# A minibinder for a Wolbachia JAB domain

A tryptophan in a loop near the N-terminus was the most distinctive residue of the site on this target, a JAB domain-containing protein from Wolbachia. The rest of the site was a sheet face bearing a phenylalanine and several isoleucines, bordered by charged residues. The structures and outcomes described here were all predicted by a model, and none was tested experimentally.

Target sequence: MRPNRWFQGHESLPDYSEEEKMKIIYFDQKCRLKGEEVFTGTVDKVPFYIREVTRKALIRKATSIIISHNHPEGRLKPSDEDEAVTKDLAKACQTIGIRLLDHIIITSVGYFSFKEQGLL

Starting binder sequence: MIKEIFKNALKKANKIESLDEASKFLGVFYVKHPKLFLKIKEEFKEYMKKASPEEQIEALREFWKDAYEEAKQ

Predicted complex (target, then binder):
Amino acid sequence: MRPNRWFQGHESLPDYSEEEKMKIIYFDQKCRLKGEEVFTGTVDKVPFYIREVTRKALIRKATSIIISHNHPEGRLKPSDEDEAVTKDLAKACQTIGIRLLDHIIITSVGYFSFKEQGLL
Amino acid sequence: MIKEIFKNALKKANKIESLDEASKFLGVFYVKHPKLFLKIKEEFKEYMKKASPEEQIEALREFWKDAYEEAKQ
Repeated sequence: MRPNRWFQGHESLPDYSEEEKMKIIYFDQKCRLKGEEVFTGTVDKVPFYIREVTRKALIRKATSIIISHNHPEGRLKPSDEDEAVTKDLAKACQTIGIRLLDHIIITSVGYFSFKEQGLL
Repeated sequence: MIKEIFKNALKKANKIESLDEASKFLGVFYVKHPKLFLKIKEEFKEYMKKASPEEQIEALREFWKDAYEEAKQ
């Protein structure tokens, strides 16, 4: 086997940008990765996010998803908009048989999990 | 650096008891280390594809063990 084939030339810097990004990972119920996506933008595009996430999840045959976004300002606490979007997305997913497993907010200093805090 | 990231990942993976926990763990890894995730995702898909439904948790643990061994080199 070739040593270091996975990590040759790796980047050690964290990927915390000044742009807000939303990341989504799609799974089936057997923990099989069905895909991942990155959207650039803010939560004020809620209808677009819900529509695109649910559409892509069905196309990918996913049964669960995890979403995340970063706060460029460093705040771990979710905004009121973050909480509202999470509730709306969870309802939309539930309606079509997809589970929103968690919503993660990530910063350079840590992360916040909606599921761990009882908000999902 | 990368070695410690995968050492800690393996410790967490060895405590996983359900596929929902496994999916959440991989999702958190992706958000914390997106560039490393992109380097390992095809191998992860192969490990989980080869495993029968009953072997999925063990396949996940084996993947993270092998990833740590690669990171040590």

The binder had 73 residues in four helices. At the start, helix 2 lay against the target's sheet, while helices 1, 3 and 4 met its N-terminal loop. A script chose the substitutions, which always refer to the binder, and each variant was built on the running best and compared with it.

## Helices 3 and 4 at the N-terminal loop

Predicted binding strength for the F63M variant seemed higher than for the starting design. F63, in helix 4, had rested against target W6, whereas the methionine made no lasting contact. The whole binder shifted: its K12 gained a hydrogen bond to target Y111 and its L26 reached target C31, while its I2 and F6 left target F7. Removing the rigid ring may have let the binder settle differently. F63M became the running best.

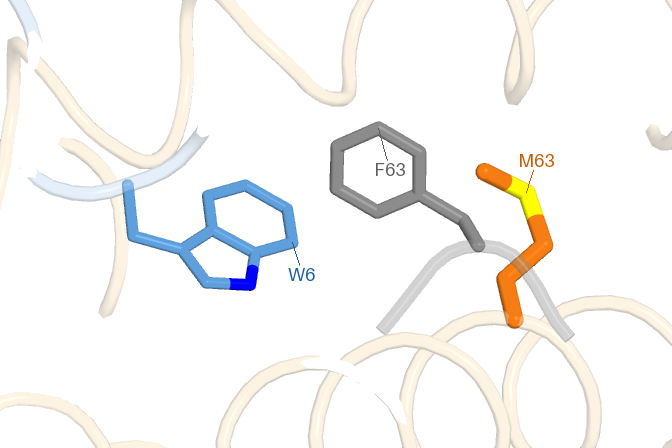
F63M beside target W6, with the old side chain in gray, the new one in orange and target residues in blue. Only one of the repeated predictions is pictured each time, with dashes for its possible hydrogen bonds; the description keeps to bonds found in a majority of the models.

It appeared that K35S+E43Y+A71V left predicted affinity lower. In helix 3, K35 had no stable contact and E43 only grazed target R5; A71, in helix 4, grazed target W6. None of the replacements engaged the target, and binder K12 lost its hydrogen bond to target Y111. The cost could not be assigned to any one substitution, and all were dropped.

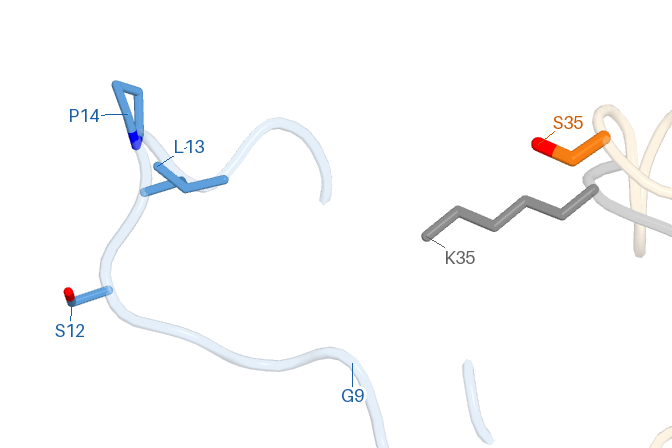
K35S with target G9, S12, L13 and P14.

## The sheet face and its borders

S23P was predicted to be strongly affinity-reducing. S23 sat in helix 2 against target F27, and with proline there the model could not place the binder reliably. Proline lacks the amide hydrogen that a helix needs for its backbone bonding, so it probably distorted the helix where it lay on the sheet.

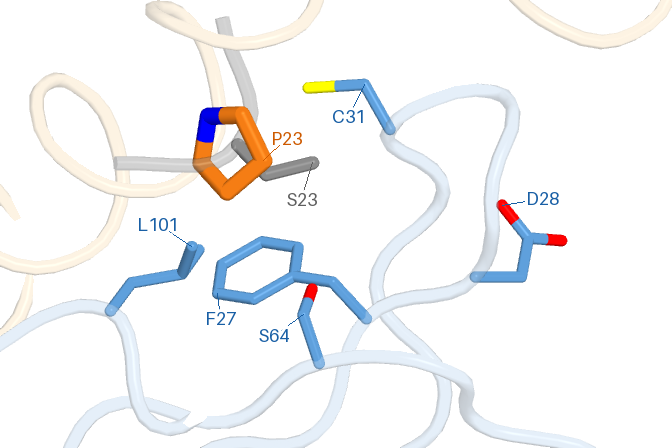
S23P with target F27, D28, C31, S64 and L101.

Computed binding strength for the F6L+F37E+K39Q variant seemed far lower than for the running best. F6 in helix 1 and K39 in helix 3 had both leaned on target W6, and K39 had also hydrogen-bonded to the backbone of target R5. F37, in helix 3, had only brushed target L33. No dependable complex emerged. Weaker packing around the tryptophan or a new charge disturbing the binder's fold could each have contributed.

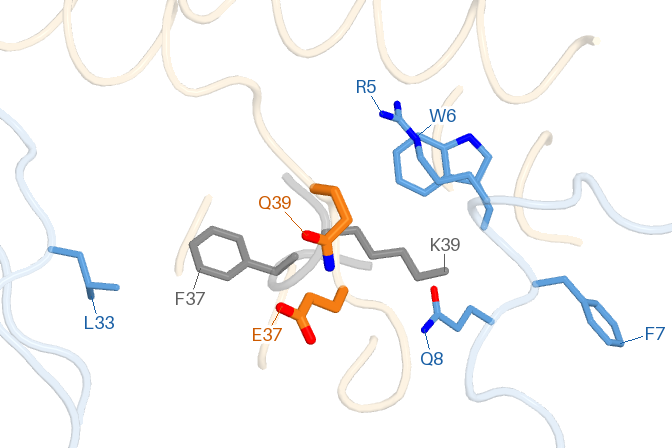
K39Q and F37E, laid onto the earlier design's pose, with target R5, W6, F7, Q8 and L33.

In the model, K24E+F44L+A71D left affinity much lower, again without a trustworthy placement. K24, in helix 2, had lain against target I66 and formed a salt bridge with target D102, while binder F44 and A71 had contributed little. A glutamate facing that aspartate would turn attraction into repulsion. This made K24E the natural suspect, although it was never tried alone.

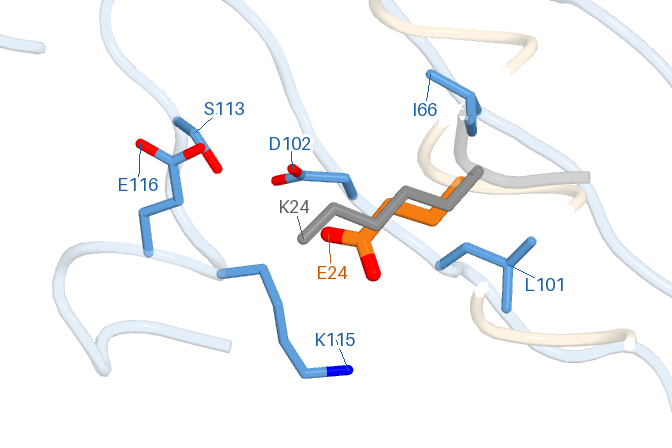
K24E with target I66, L101, D102, K115 and E116.

## Around target K30 and C31

Q56I was classed as affinity-enhancing in the prediction. The glutamine in helix 4 had scarcely reached target K30, but the isoleucine packed against it. A lysine has a hydrocarbon stem beneath its charged tip, which plausibly suited a nonpolar neighbour. Binder I2 also gained contact with target E11, while binder L26 left target C31. Q56I was carried forward with F63M.

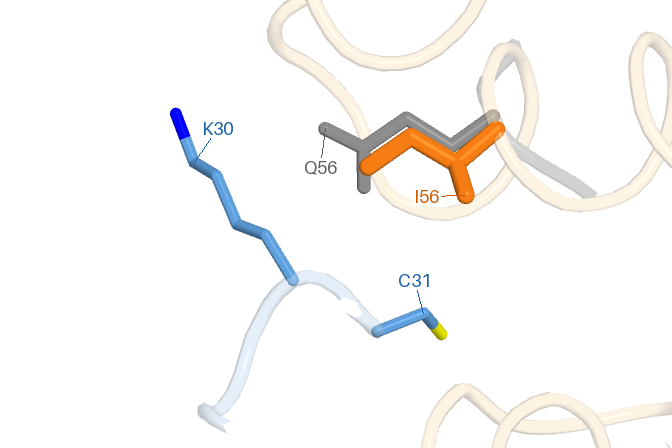
Q56I with target K30 and C31.

Modelled binding strength for the F44M variant seemed about level with the running best. F44, in helix 3, had skimmed target C31, and the methionine held no contact. Binder A22, S23 and L26 picked up that cysteine as binder L19 lost it, suggesting that the packing was merely redistributed. The substitution was not kept.

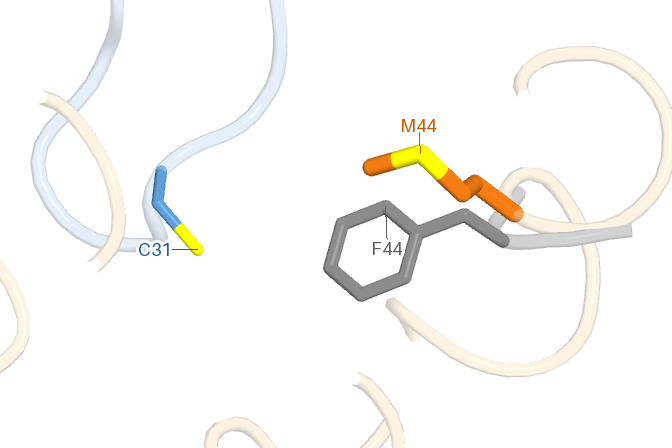
F44M with target C31.

It appeared that S23R left computed affinity far lower. The serine in helix 2 had packed on target F27. Arginine kept that contact, reached target C31 and L101, and hydrogen-bonded to target S64 and the backbone of target Q29. However, binder K24 stopped packing against target D102. The extra contacts probably did not repay the cost of fitting a long, charged side chain into a tight, largely nonpolar spot.

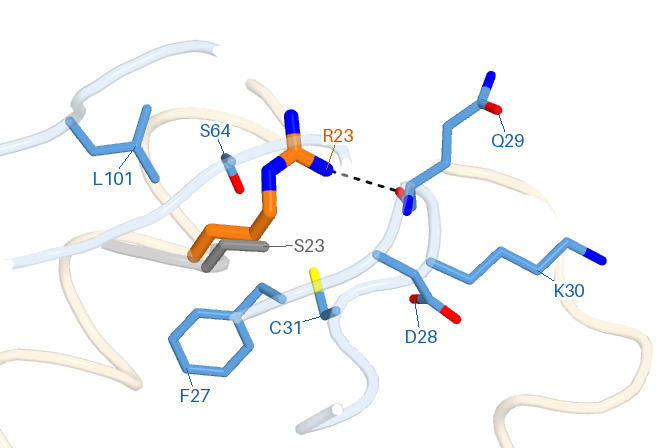
S23R with target F27, Q29, C31, S64 and L101.

## The cluster around target W6

The prediction marked I2E as affinity-reducing. I2, in helix 1, had lain against target W6 and E11, and the glutamate engaged neither. Binder F6, L36 and K39 lost the tryptophan too. An acid was likely a poor partner for both the indole ring and the target's glutamate, and its arrival seemed to loosen the whole cluster.

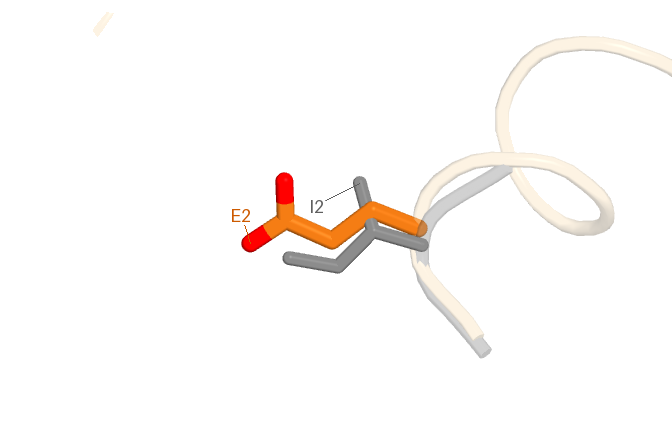
I2E, with the old binder laid onto the new pose and no target residue near enough to be drawn.

Predicted binding strength for the I40G+E43S+F44M variant seemed much the same as for the running best. All three positions lay in helix 3. Glycine gave up most of I40's packing on target W6, serine traded E43's salt bridge with target R5 for a hydrogen bond to target N4, and M44 just reached the tryptophan. Binder M63 and W64 gained contact with that ring as binder I2 and L36 lost it, so the loop had apparently found alternative partners. The variant was not adopted.

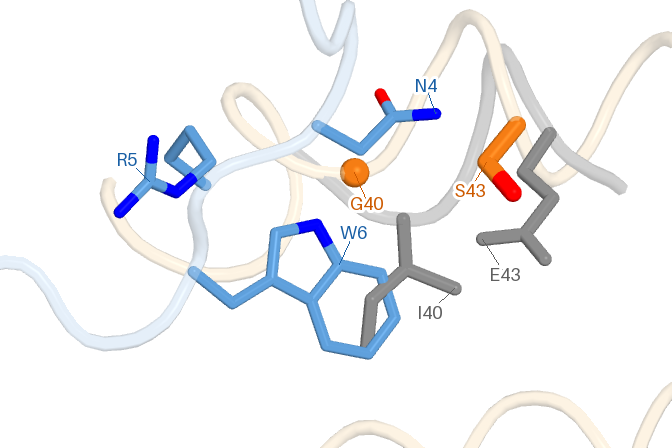
E43S and I40G with target N4, R5 and W6.

According to the model, I2L+L26G+I40F left affinity far lower. Both L2 and F40 still packed on target W6, and L2 exchanged target E11 for F7. The clearest loss was in helix 2, where L26 had covered target F27 and glycine hardly reached it. Glycine also destabilizes helices, so L26G was a plausible cause, though the other substitutions could not be cleared.

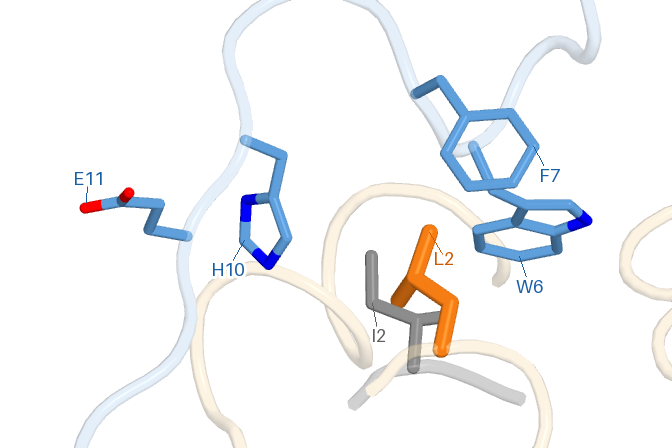
I2L with target W6, F7, H10 and E11.

## Helix 2 and the edges of the site

A51Q was predicted to be roughly affinity-neutral. The position lay in the binder loop before helix 4, and alanine and glutamine alike made only glancing contact with target K30. Nothing else changed at the interface, as would be expected of a peripheral position, and the alanine stayed.

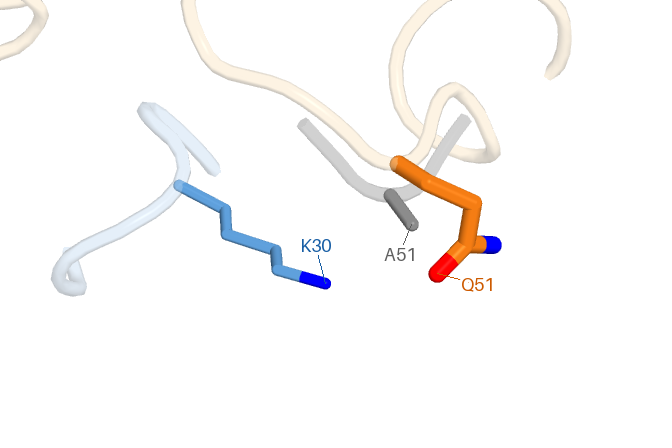
A51Q with target K30.

Computed binding strength for the G27L variant seemed far below that of the running best. G27, in helix 2, had sat just above target I25, F27 and I66, and with leucine the model found no convincing binding mode. The glycine's light contacts probably understated its role: having no side chain, it let the helix lie close to the sheet, where a leucine would act as a wedge.

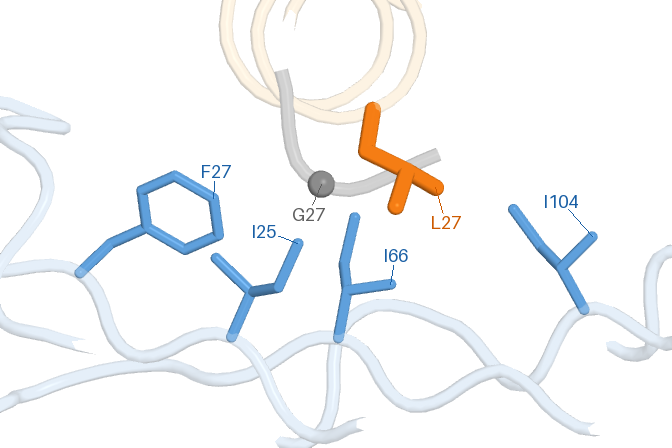
G27L with target I25, F27, I66 and I104.

It appeared that D20E+Y30P+K35S left predicted affinity much lower, with the binder's position uncertain. In helix 2, D20 had formed a salt bridge with target R99, and Y30 had packed on target I25 and hydrogen-bonded to target E36. Binder K35 had only skirted the N-terminal loop. D20E preserved the charge, whereas Y30P removed the ring and its hydroxyl and put proline into the helix. Y30P was therefore the likeliest cause, although it was not isolated.

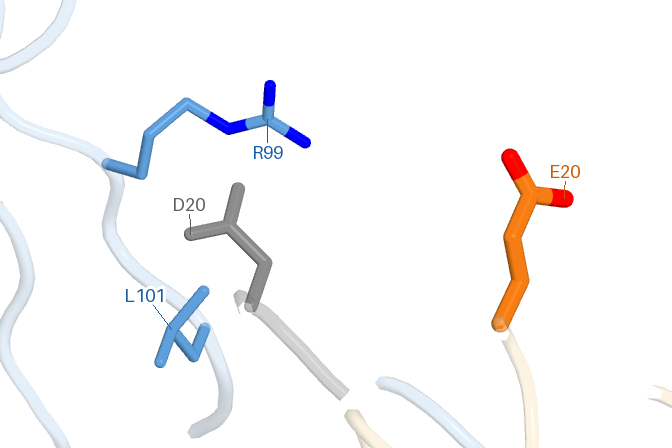
D20E, laid onto the earlier design's pose, with target R99 and L101.

K12G came out as about affinity-neutral in the model. K12, in helix 1, had made a hydrogen bond to target Y111 and a salt bridge with target E116, and glycine made neither. Polar pairs at an exposed edge compete with water, which may explain why they were dispensable. The running best kept its lysine.

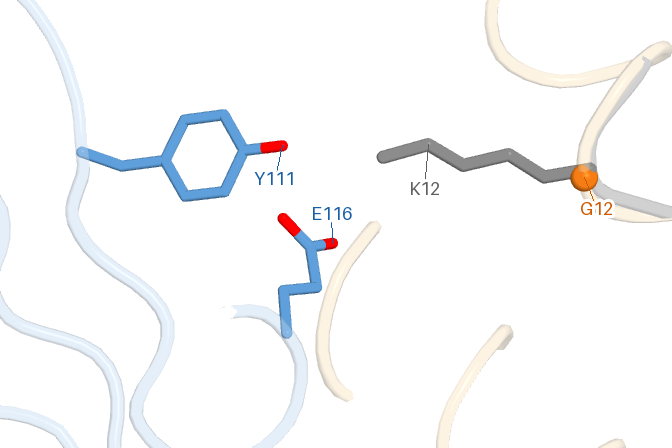
K12G with target Y111 and E116.

## The tryptophan and the isoleucine patch

Modelled binding strength for the F6Y variant seemed lower than for the running best. F6, in helix 1, had packed on target W6, but the tyrosine did not. Binder I2 and L36 also lost that ring, and binder E43 lost its salt bridge with target R5. The added hydroxyl may have been too bulky or too polar for the cluster.

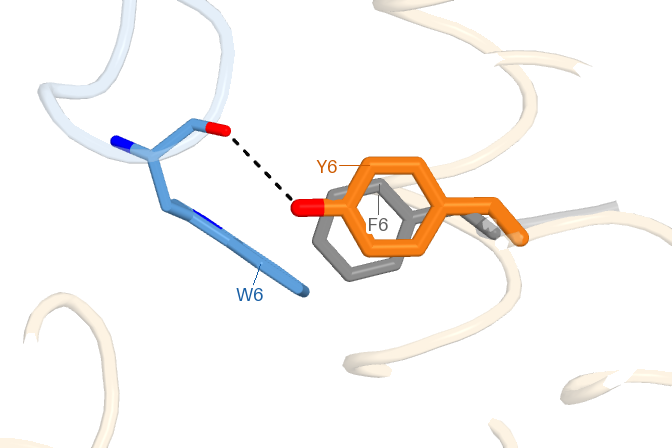
F6Y with target W6.

In the prediction, V31T left affinity far lower. V31, in helix 2, had nestled against target S68, I104 and I106. Threonine retained the contacts with S68 and I106 but lost I104. Since it has nearly the shape of valine, with a hydroxyl in place of a methyl, the penalty probably came from burying a polar group among isoleucines.

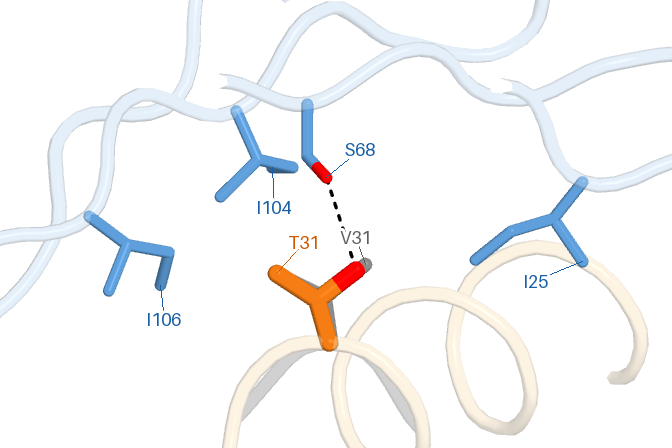
V31T with target I25, S68, I104 and I106.

V31I+K35E+A67L was predicted to be affinity-enhancing. I31 kept target S68 and I104 and reached target I25 in place of I106. E35, in helix 3, lightly met target E11 and L13, where the lysine had brushed G9, H10 and S12. L67, in helix 4, grazed target R5 and W6 and lost the alanine's backbone hydrogen bond to W6. A larger nonpolar residue at position 31 fitted the lesson of V31T, but the gain belonged to the combination, which became the running best.

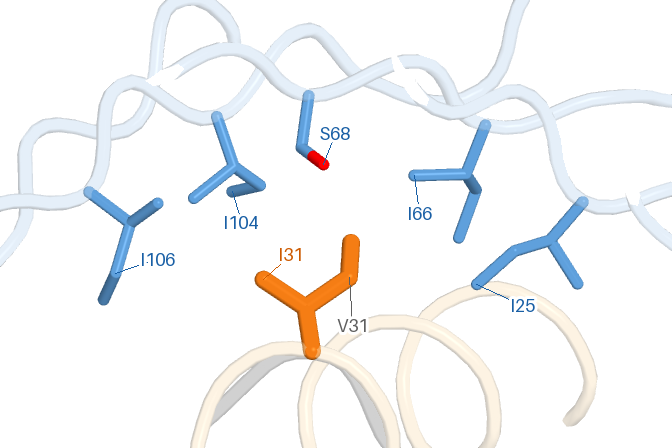
V31I with target I25, I66, S68, I104 and I106.

Computed binding strength for the S23A+V28I+P53E variant seemed lower than for the running best. In helix 2, A23 made only faint contact with target F27 and its neighbours, where serine had packed on the ring, and I28 added target Y111 to the valine's contact with I104. E53, in helix 4, reached target K30, which the proline had not held. The new contacts did not explain the decline. Looser packing at position 23 was one possibility, and none of the substitutions was kept.

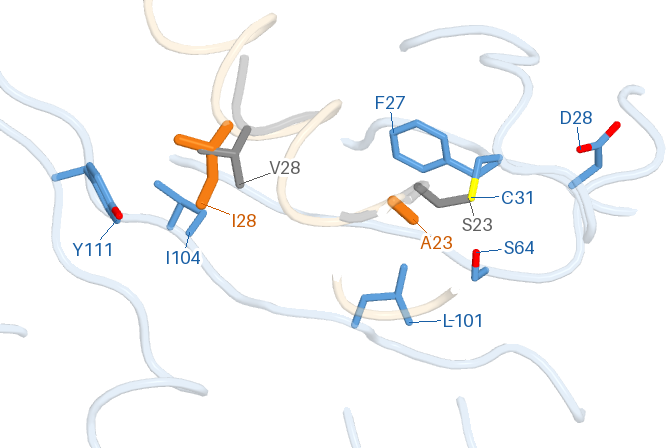
S23A and V28I with target F27, C31, L101, I104 and Y111.

## The assembled interface

The best design overall carried V31I+K35E+Q56I+F63M+A67L. It was predicted to bind far better than the starting design, and its interface was modelled with confidence.

Final binder sequence: MIKEIFKNALKKANKIESLDEASKFLGVFYIKHPELFLKIKEEFKEYMKKASPEEIIEALREMWKDLYEEAKQ

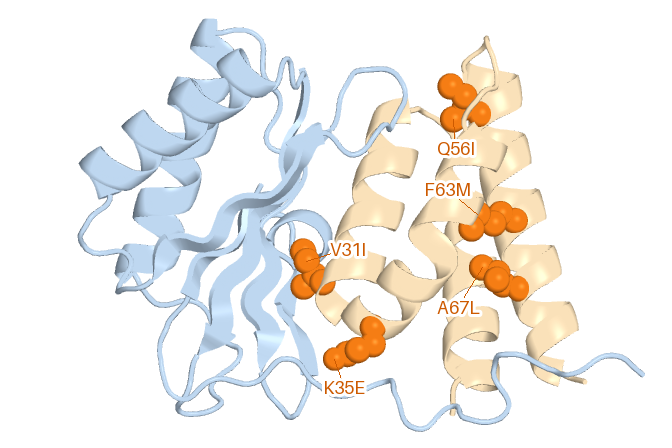
The final complex, with the target in pale blue, the binder in pale orange and the side chains that differ from the start as orange spheres.

## What the target wanted

The predictions favored an unbroken helix 2 lying close against the target's sheet. They preferred serine at binder position 23, beside target F27, no side chain at 27, and a branched nonpolar residue at 31, against target I25 and I104. Binder L26, V28 and Y30 completed this face. Binder D20 and K24 supplied charges complementary to target R99 and D102, though neither was tested alone.

At target W6, the predictions favored nonpolar packing from binder I2 and F6, supported by L36, K39 and I40, with some room for rearrangement in helix 3. They also preferred isoleucine at binder position 56, against target K30, and methionine over phenylalanine at 63. The substitutions tried alone at binder positions 12, 44 and 51 mattered little.

The changes to avoid, on these predictions, were proline in helix 2, bulk at binder positions 23 and 27, and added polarity at 2, 6 and 31. Evidence from combined substitutions also argued against an acid facing target D102 and against stripping the side chain from binder L26.